# Shaping a nanobody against a DUF1344 protein

How does a binder grip a surface that mixes greasy side chains, exposed backbone and acidic groups? This site on a DUF1344 domain-containing protein from Stappiaceae sets strands beside a loop rich in aromatics and aspartates. A partner must cover the nonpolar atoms while satisfying the polar groups it takes out of water.

Target sequence: MNFIARMTALALSAMIATSAIAGESEGHIVNIDNENATISLSDGQTYLIPVDFYVDDLQPGMKVRVVFDEEGGQKVLADLQIEE

Starting nanobody (VHH): QVQLVESGGGSVQAGGSLRLSCAASGSTFSKYNMGWYRQAPGKQRELVAAISSSGRTDYADFVKGRFTISRDNAKNTVYLQMNSLKPEDTAVYYCKATRSASPRYYDEDGYWGQGTQVTVSS

Predicted starting complex, target first:
Amino acid sequence: MNFIARMTALALSAMIATSAIAGESEGHIVNIDNENATISLSDGQTYLIPVDFYVDDLQPGMKVRVVFDEEGGQKVLADLQIEE
Amino acid sequence: QVQLVESGGGSVQAGGSLRLSCAASGSTFSKYNMGWYRQAPGKQRELVAAISSSGRTDYADFVKGRFTISRDNAKNTVYLQMNSLKPEDTAVYYCKATRSASPRYYDEDGYWGQGTQVTVSS
């Protein structure tokens, strides 16, 4: 039963990961961790930053809107927009 | 509230050069990431080149080495220098202004110009 339940869970996780709709959030940048390529927002969440993003212009305190994909409990940015 | 006007399009023979300009007005230009996109008939609009507010550039794989994007914040203008043009480069070229940190994210809510036609004949 545990083996079958694990296979079912993996299939559901794969389906969720492959068909997941991008989540959205807004907040201020609380922290930028260049070592781990992450950004933390005032929404209480931490996001992985893809290597091709323009991160040099990002600073704590900026208002941002993010679009992200979720996989395995991690949130990976699809977009980050600086709000005015 | 950013208005964008492209210019510099036209017809050239293969191997020729064109320089596109995109003049911006309305909001503070220096805070926007800028990009050039193109759309050929029957195709989706695709990224050609992007330049961040700090001057970092990114190019689509198919145009790297032939095109150069640049910006002049004093003139609120972004440029695309296109060299070694090929018939496959024939398209309407659009300027885009965005606050997106992703050079390759489409961002349907960005500001777009009306486009300028580039035609490359063999």
């Amino acid at each position: 039963m545990n083996f079958i339940a694990r296979m079912t869970a993996l299939a559901l996780s794969a389906m969720i990961a492959t068909s997941a709709i991008a989540g959205e959030s807004e907040g201020h940048i609380v922290n930028i961790d260049n070592e781990n390529a992450t950004i933390s927002l005032s929404d209480g969440q931490t996001y992985l930053i893809p290597v091709d993003f323009y991160v040099d212009d990002l600073q704590p305190g900026m208002k941002v809107r993010v679009v992200f994909d979720e996989e395995g409990g991690q949130k990976v940015l699809a977009d980050l927009q600086i709000e005015e | 509230q950013v208005q964008l006007v492209e210019s510099g399009g036209g017809s050239v023979q293969a191997g020729g050069s064109l320089r596109l300009s995109c003049a911006a007005s309305g909001s503070t230009f220096s805070k926007y990431n800028m990009g050039w996109y193109r759309q050929a008939p029957g195709k989706q609009r695709e990224l050609v080149a992007a330049i961040s507010s700090s001057g970092r550039t990114d190019y689509a794989d198919f145009v790297k080495g032939r095109f150069t994007i640049s910006r002049d914040n004093a003139k609120n203008t972004v440029y695309l220098q296109m060299n070694s043009l090929k018939p496959e480069d024939t398209a309407v070229y659009y300027c885009k202004a965005t606050r997106s940190a992703s050079p390759r994210y489409y961002d349907e809510d960005g500001y777009w110009g009306q486009g300028t036609q580039v035609t490359v004949s063999s």

Every structure and binding outcome here comes from computational prediction, not measurement. Numbering runs sequentially along each chain rather than by an antibody scheme. The nanobody binds mainly through its CDR2 and CDR3 loops, and each trial alters the best design so far, called the template.

## Trial 1: A101V

Problem: What happens when Ala101 in CDR3 grows into valine?

Solution: The variant is predicted to bind better and becomes the template. Valine keeps alanine's backbone hydrogen bonds to target Tyr54 and Leu80, while its packing extends from Leu80 to Phe53, Tyr54 and Ile82. The added methyl groups probably fill a hydrophobic hollow.

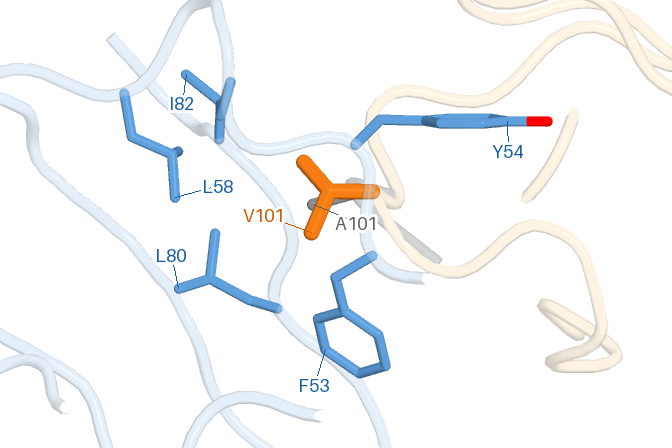
A101V, with the old side chain gray, the new one orange, and target Phe53, Tyr54, Leu80 and Ile82 blue. The close-ups each come from a single predicted structure, whose polar contacts are dashed; the text follows the consensus of the predictions, so the two can differ.

## Trial 2: R99F

Problem: Can phenylalanine stand in for Arg99 in CDR3?

Solution: Predicted affinity is lower. The backbone bond to target Ile82 survives, but arginine's packing against that residue goes. CDR2 also loses hydrogen bonds to target Asp57 and Tyr54.

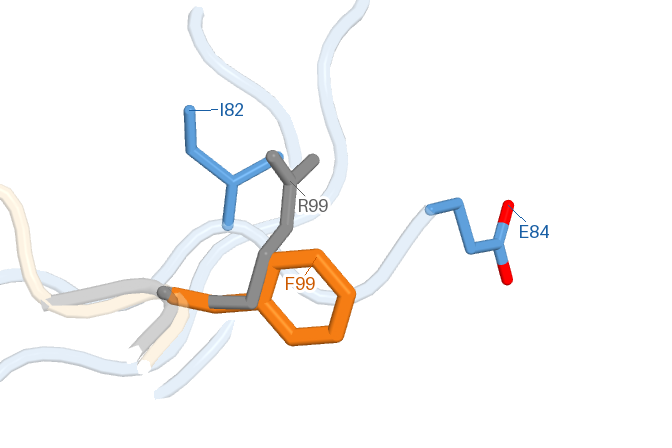
R99F beside target Ile82 and Glu84.

## Trial 3: R99L

Problem: What about aliphatic leucine at the same position?

Solution: It ranks far lower. Again the backbone bond to target Ile82 persists without the packing, suggesting that hydrophobicity cannot replace arginine's long, flexible reach.

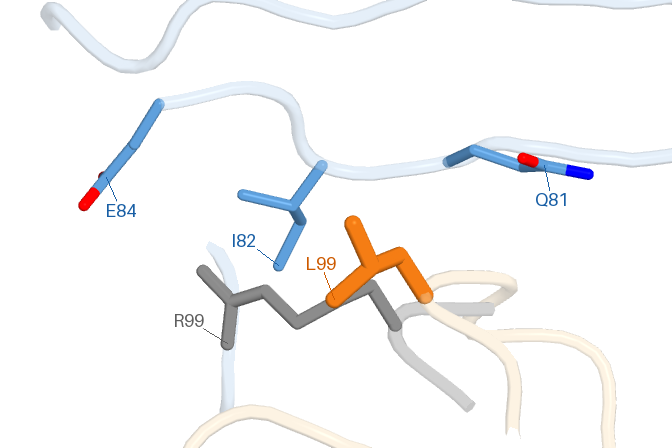
R99L with target Gln81, Ile82 and Glu84.

## Trial 4: R99V

Problem: Does valine, common in strands, suit position 99?

Solution: It is predicted to bind far worse. No reliable pose emerges; valine may be too short to lie against target Ile82 as arginine does. Arg99 stays.

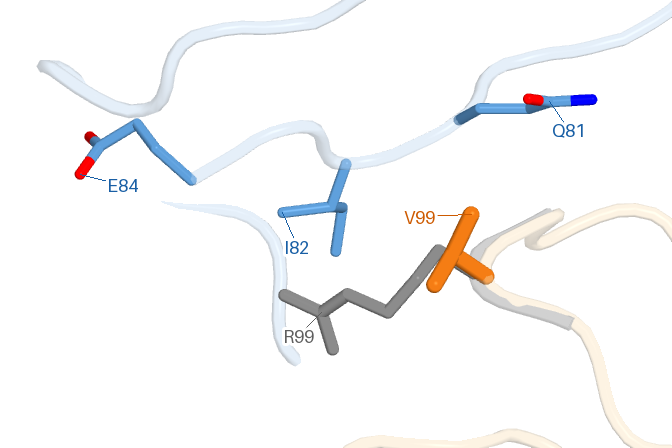
R99V near target Gln81, Ile82 and Glu84.

## Trial 5: S52R

Problem: How does CDR2 respond to arginine in place of Ser52?

Solution: The substitution is predicted to be strongly deleterious. Serine nestles against target Tyr54, whereas the variant cannot be placed with confidence. Crowding is a plausible cause.

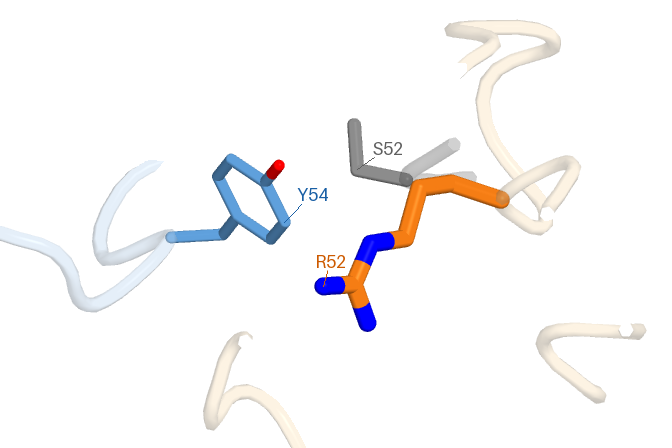
S52R beside target Tyr54.

## Trial 6: S100G

Problem: What if Ser100 in CDR3 is trimmed to glycine?

Solution: Predicted affinity is much lower, and the binding geometry is uncertain. Glycine lacks the hydroxyl that bonds to target Asp79 and may also loosen this template's loop.

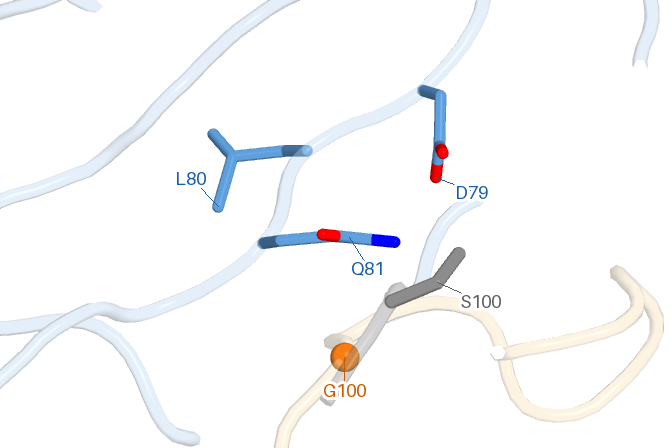
S100G with target Asp79, Leu80 and Gln81.

## Trial 7: S52N

Problem: How does asparagine compare with the binder's Ser52?

Solution: It ranks lower. Packing against target Tyr54 continues and a hydrogen bond to target Asp57 appears, so the contacts leave the decline unexplained. With S52R, it suggests a preference for a small residue.

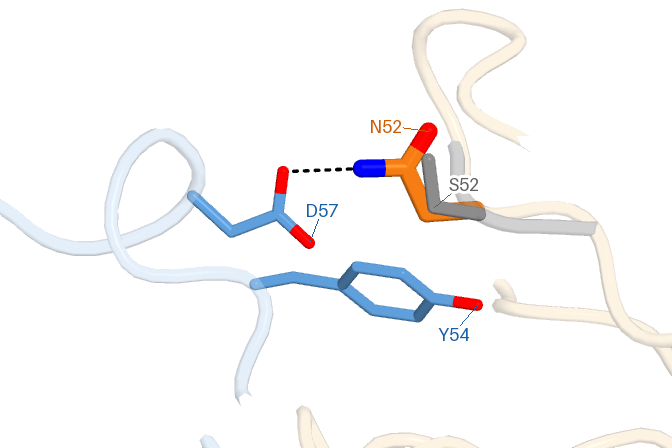
S52N near target Tyr54 and Asp57.

## Trial 8: S100R

Problem: What does a positive charge do at binder position 100?

Solution: The design is predicted to bind far worse. Arginine could in principle turn serine's hydrogen bond with target Asp79 into a salt bridge, but no dependable pose supports that.

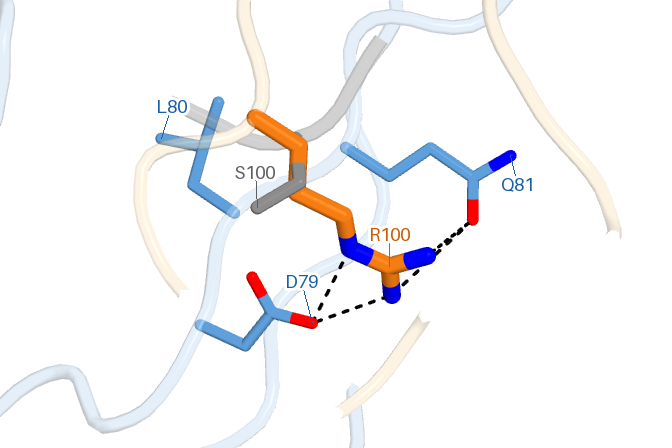
S100R beside target Asp79, Leu80 and Gln81.

## Trial 9: Y105T

Problem: Can threonine take over from Tyr105 in CDR3?

Solution: The exchange is predicted to be deleterious. Tyrosine covers target Ala78 and Asp79; threonine still touches Asp79 but trades Ala78 packing for a bond to its backbone. Binder Asp107 also lies close to Asp79, so lost coverage and repulsion may both contribute.

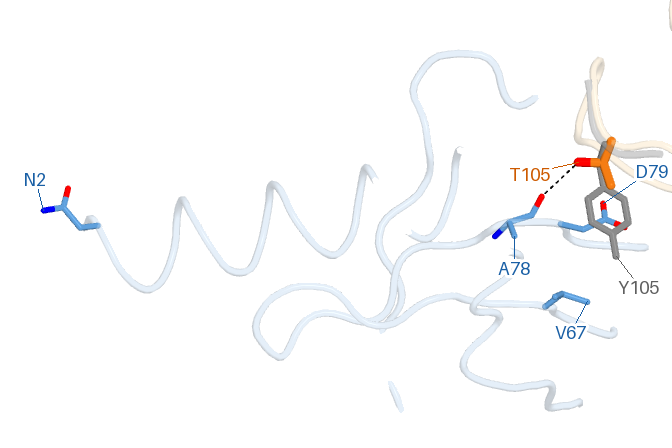
Y105T with target Val67, Ala78 and Asp79.

## Trial 10: S102T

Problem: What follows from adding a methyl group to Ser102 in CDR3?

Solution: Predicted affinity is lower. Threonine retains packing against target Phe53 and Asp79 and adds hydrogen bonds to Asp79 and the Leu80 backbone. These contacts do not explain the loss, though branching near the backbone might strain the loop.

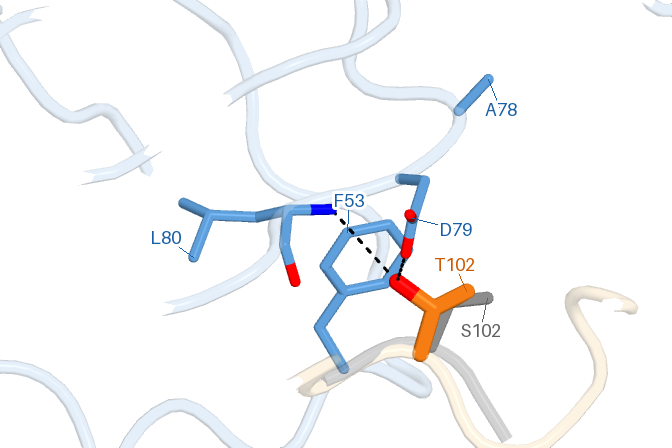
S102T among target Phe53, Ala78, Asp79 and Leu80.

## Trial 11: D109N

Problem: Does neutralizing Asp109 in CDR3 matter?

Solution: The substitution is predicted to be neutral, and the template stands. Neither side chain makes lasting contact with the target, which probably explains the indifference.

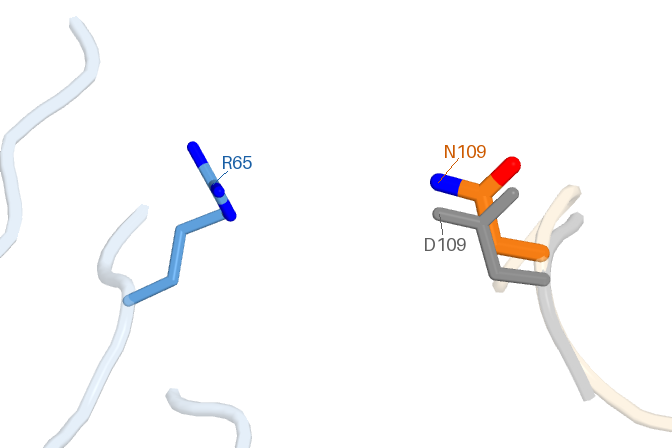
D109N with target Arg65.

## Trial 12: V101W

Problem: What happens when binder Val101 grows into tryptophan?

Solution: The variant ranks far lower. Valine fits among target Phe53, Tyr54, Leu80 and Ile82, while tryptophan yields no trustworthy pose. The hollow seems to have room for more than alanine but less than an indole ring.

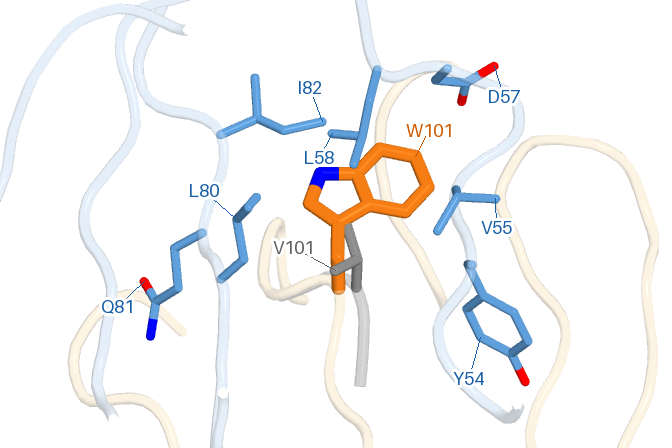
V101W overlaid on the template's pose, with target Tyr54, Leu58, Leu80 and Ile82.

## Trial 13: S100W

Problem: How does tryptophan fare in place of binder Ser100?

Solution: It is predicted to bind much worse. The hydroxyl that bonds to target Asp79 is gone, and the complex is poorly defined. As with arginine, bulk may be hard to accommodate.

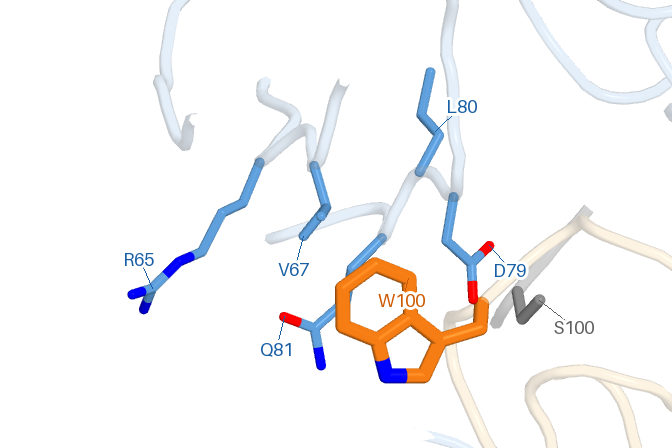
S100W near target Val67, Asp79, Leu80 and Gln81.

## Trial 14: S100G and Y106I

Problem: What if CDR3 takes glycine at 100 and isoleucine at 106 together?

Solution: The pair ranks higher and is carried forward. Gly100 only grazes the target, giving up serine's bond to Asp79. The backbones of binder Val101 and Ser102 now bond to Asp79, and Ser102 also bonds to the target's Ala78 backbone. Val101 loses packing with target Ile82, as does Pro103 with target Asp52.

Neither tyrosine nor isoleucine at 106 touches the target steadily, yet S100G alone ranks far lower. The substitutions may reshape the loop jointly; Y106I alone is untested.

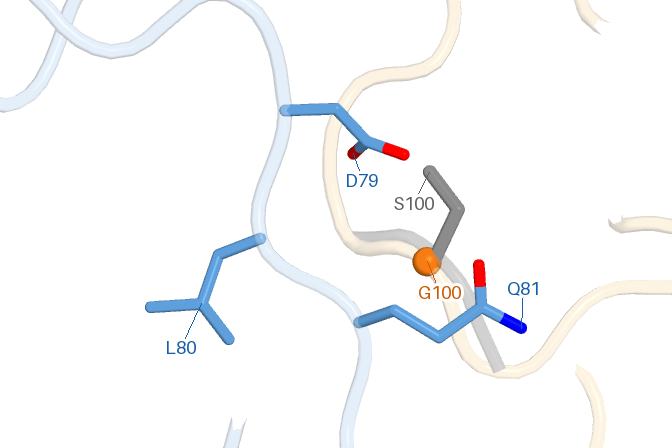
S100G beside target Asp79, Leu80 and Gln81.

## Trial 15: D58G and D107S

Problem: What comes of removing the acids at 58 in CDR2 and 107 in CDR3?

Solution: Predicted affinity is far lower. Ser107 ends the close approach of like charges at target Asp79, but Gly58 replaces aspartate's packing and hydrogen bond at target Tyr54 with only a backbone bond. The pose shifts, and binder Arg56 leaves target Val51, Phe53 and Tyr54 for a salt bridge with Asp56. That disruption may outweigh any electrostatic relief, though neither substitution can be blamed alone.

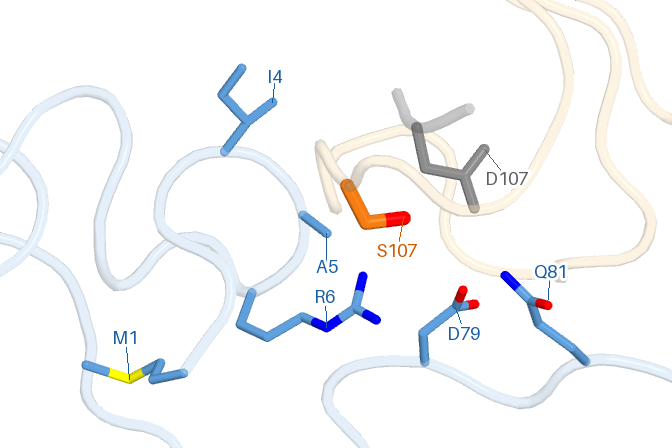
D107S with target Arg6, Asp79 and Gln81.

## Trial 16: S102N

Problem: Does asparagine suit binder position 102?

Solution: It is predicted to be beneficial and joins the template. Like serine, it rests against target Phe53 and Asp79 and bonds to Ala78 and Asp79. Meanwhile target Asp52 loses a salt bridge to binder Arg104 and lies near binder Asp58, so the contacts offer no clear reason for the gain.

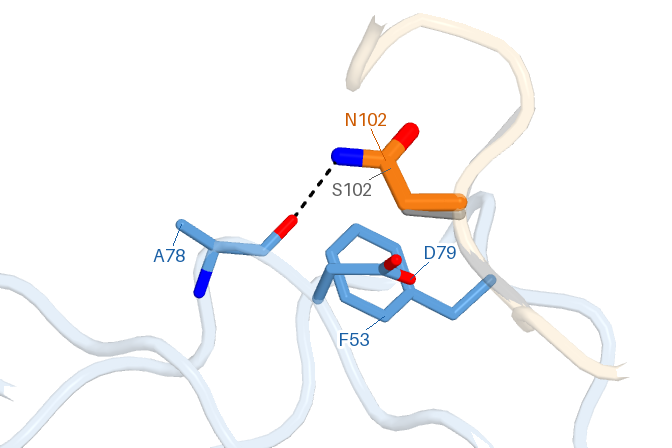
S102N among target Phe53, Ala78 and Asp79.

## Trial 17: R56K

Problem: How does lysine compare with Arg56 in CDR2?

Solution: It ranks about the same, and arginine stays. Lysine keeps the packing against target Tyr54 but drops the bonds to the Val51 and Phe53 backbone, suggesting that those bonds are dispensable.

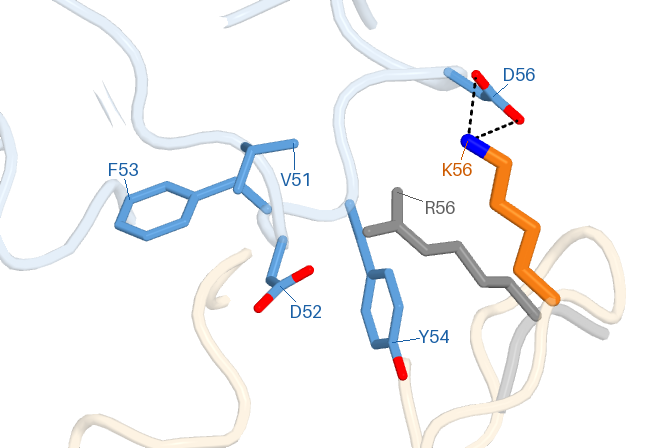
R56K near target Val51, Phe53 and Tyr54.

## Trial 18: S53K and D58F

Problem: What do lysine at 53 and phenylalanine at 58 do to CDR2?

Solution: Together they are predicted to bind worse. Lys53 leans on target Asp57 without serine's hydrogen bond. Phe58 packs against target Asp52, removing a like-charge pairing but also the bond to Tyr54. Although binder Arg104 regains its salt bridge, Ala50, Ser54 and Arg56 lose contacts with the target loop. Added bulk may unsettle CDR2, but the individual effects are unresolved.

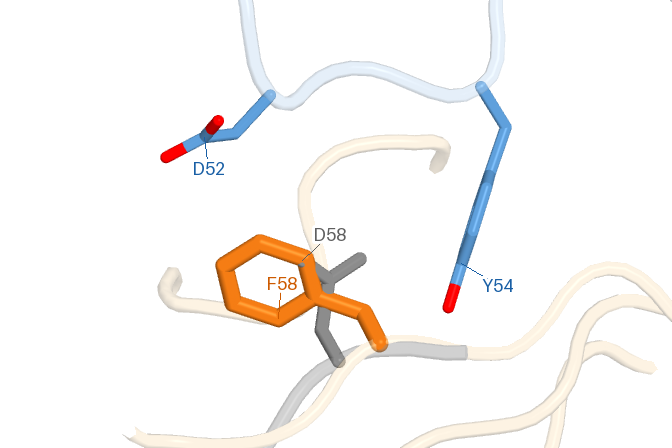
D58F beside target Asp52 and Tyr54.

## The design with S100G, A101V, S102N and Y106I

The template from trial 16 is the best overall. It has a confidently modelled interface and is predicted to bind far better than the starting nanobody.

Final sequence: QVQLVESGGGSVQAGGSLRLSCAASGSTFSKYNMGWYRQAPGKQRELVAAISSSGRTDYADFVKGRFTISRDNAKNTVYLQMNSLKPEDTAVYYCKATRGVNPRYIDEDGYWGQGTQVTVSS

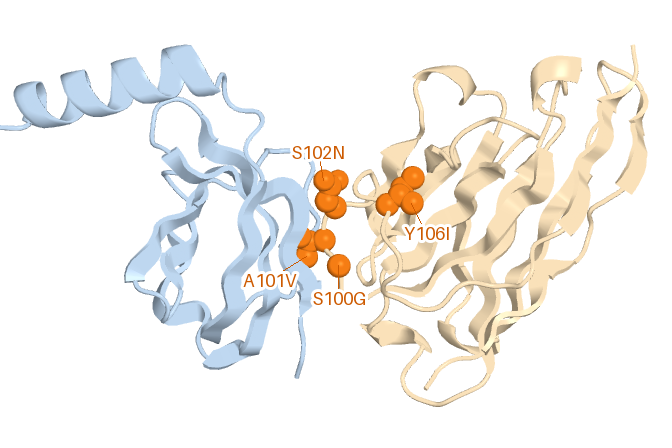
The final complex, with the target pale blue, the binder pale orange and the substituted side chains as orange spheres.

## What does this target want?

The predictions favor a CDR3 whose backbone bonds to target Tyr54, Asp79, Leu80 and Ile82. Its preferred side chains are long arginine at 99, compact hydrophobic valine at 101, asparagine at 102, and tyrosine at 105 covering target Val67, Ala78 and Asp79. Glycine at 100 is favored only alongside Ile106.

Around target Tyr54, the predictions favor keeping the binder's cradle of Asn33, Ala50, small Ser52, Asp58, Pro103 and a long basic residue at 56, with Ser53 and Ser54 bonding to nearby target aspartates. They disfavor bulk at binder positions 52 and 100, tryptophan at 101, the tested hydrophobic replacements at 99, and threonine at 102 or 105. Neither an extra hydrogen bond nor the removal of a like charge guarantees higher predicted affinity.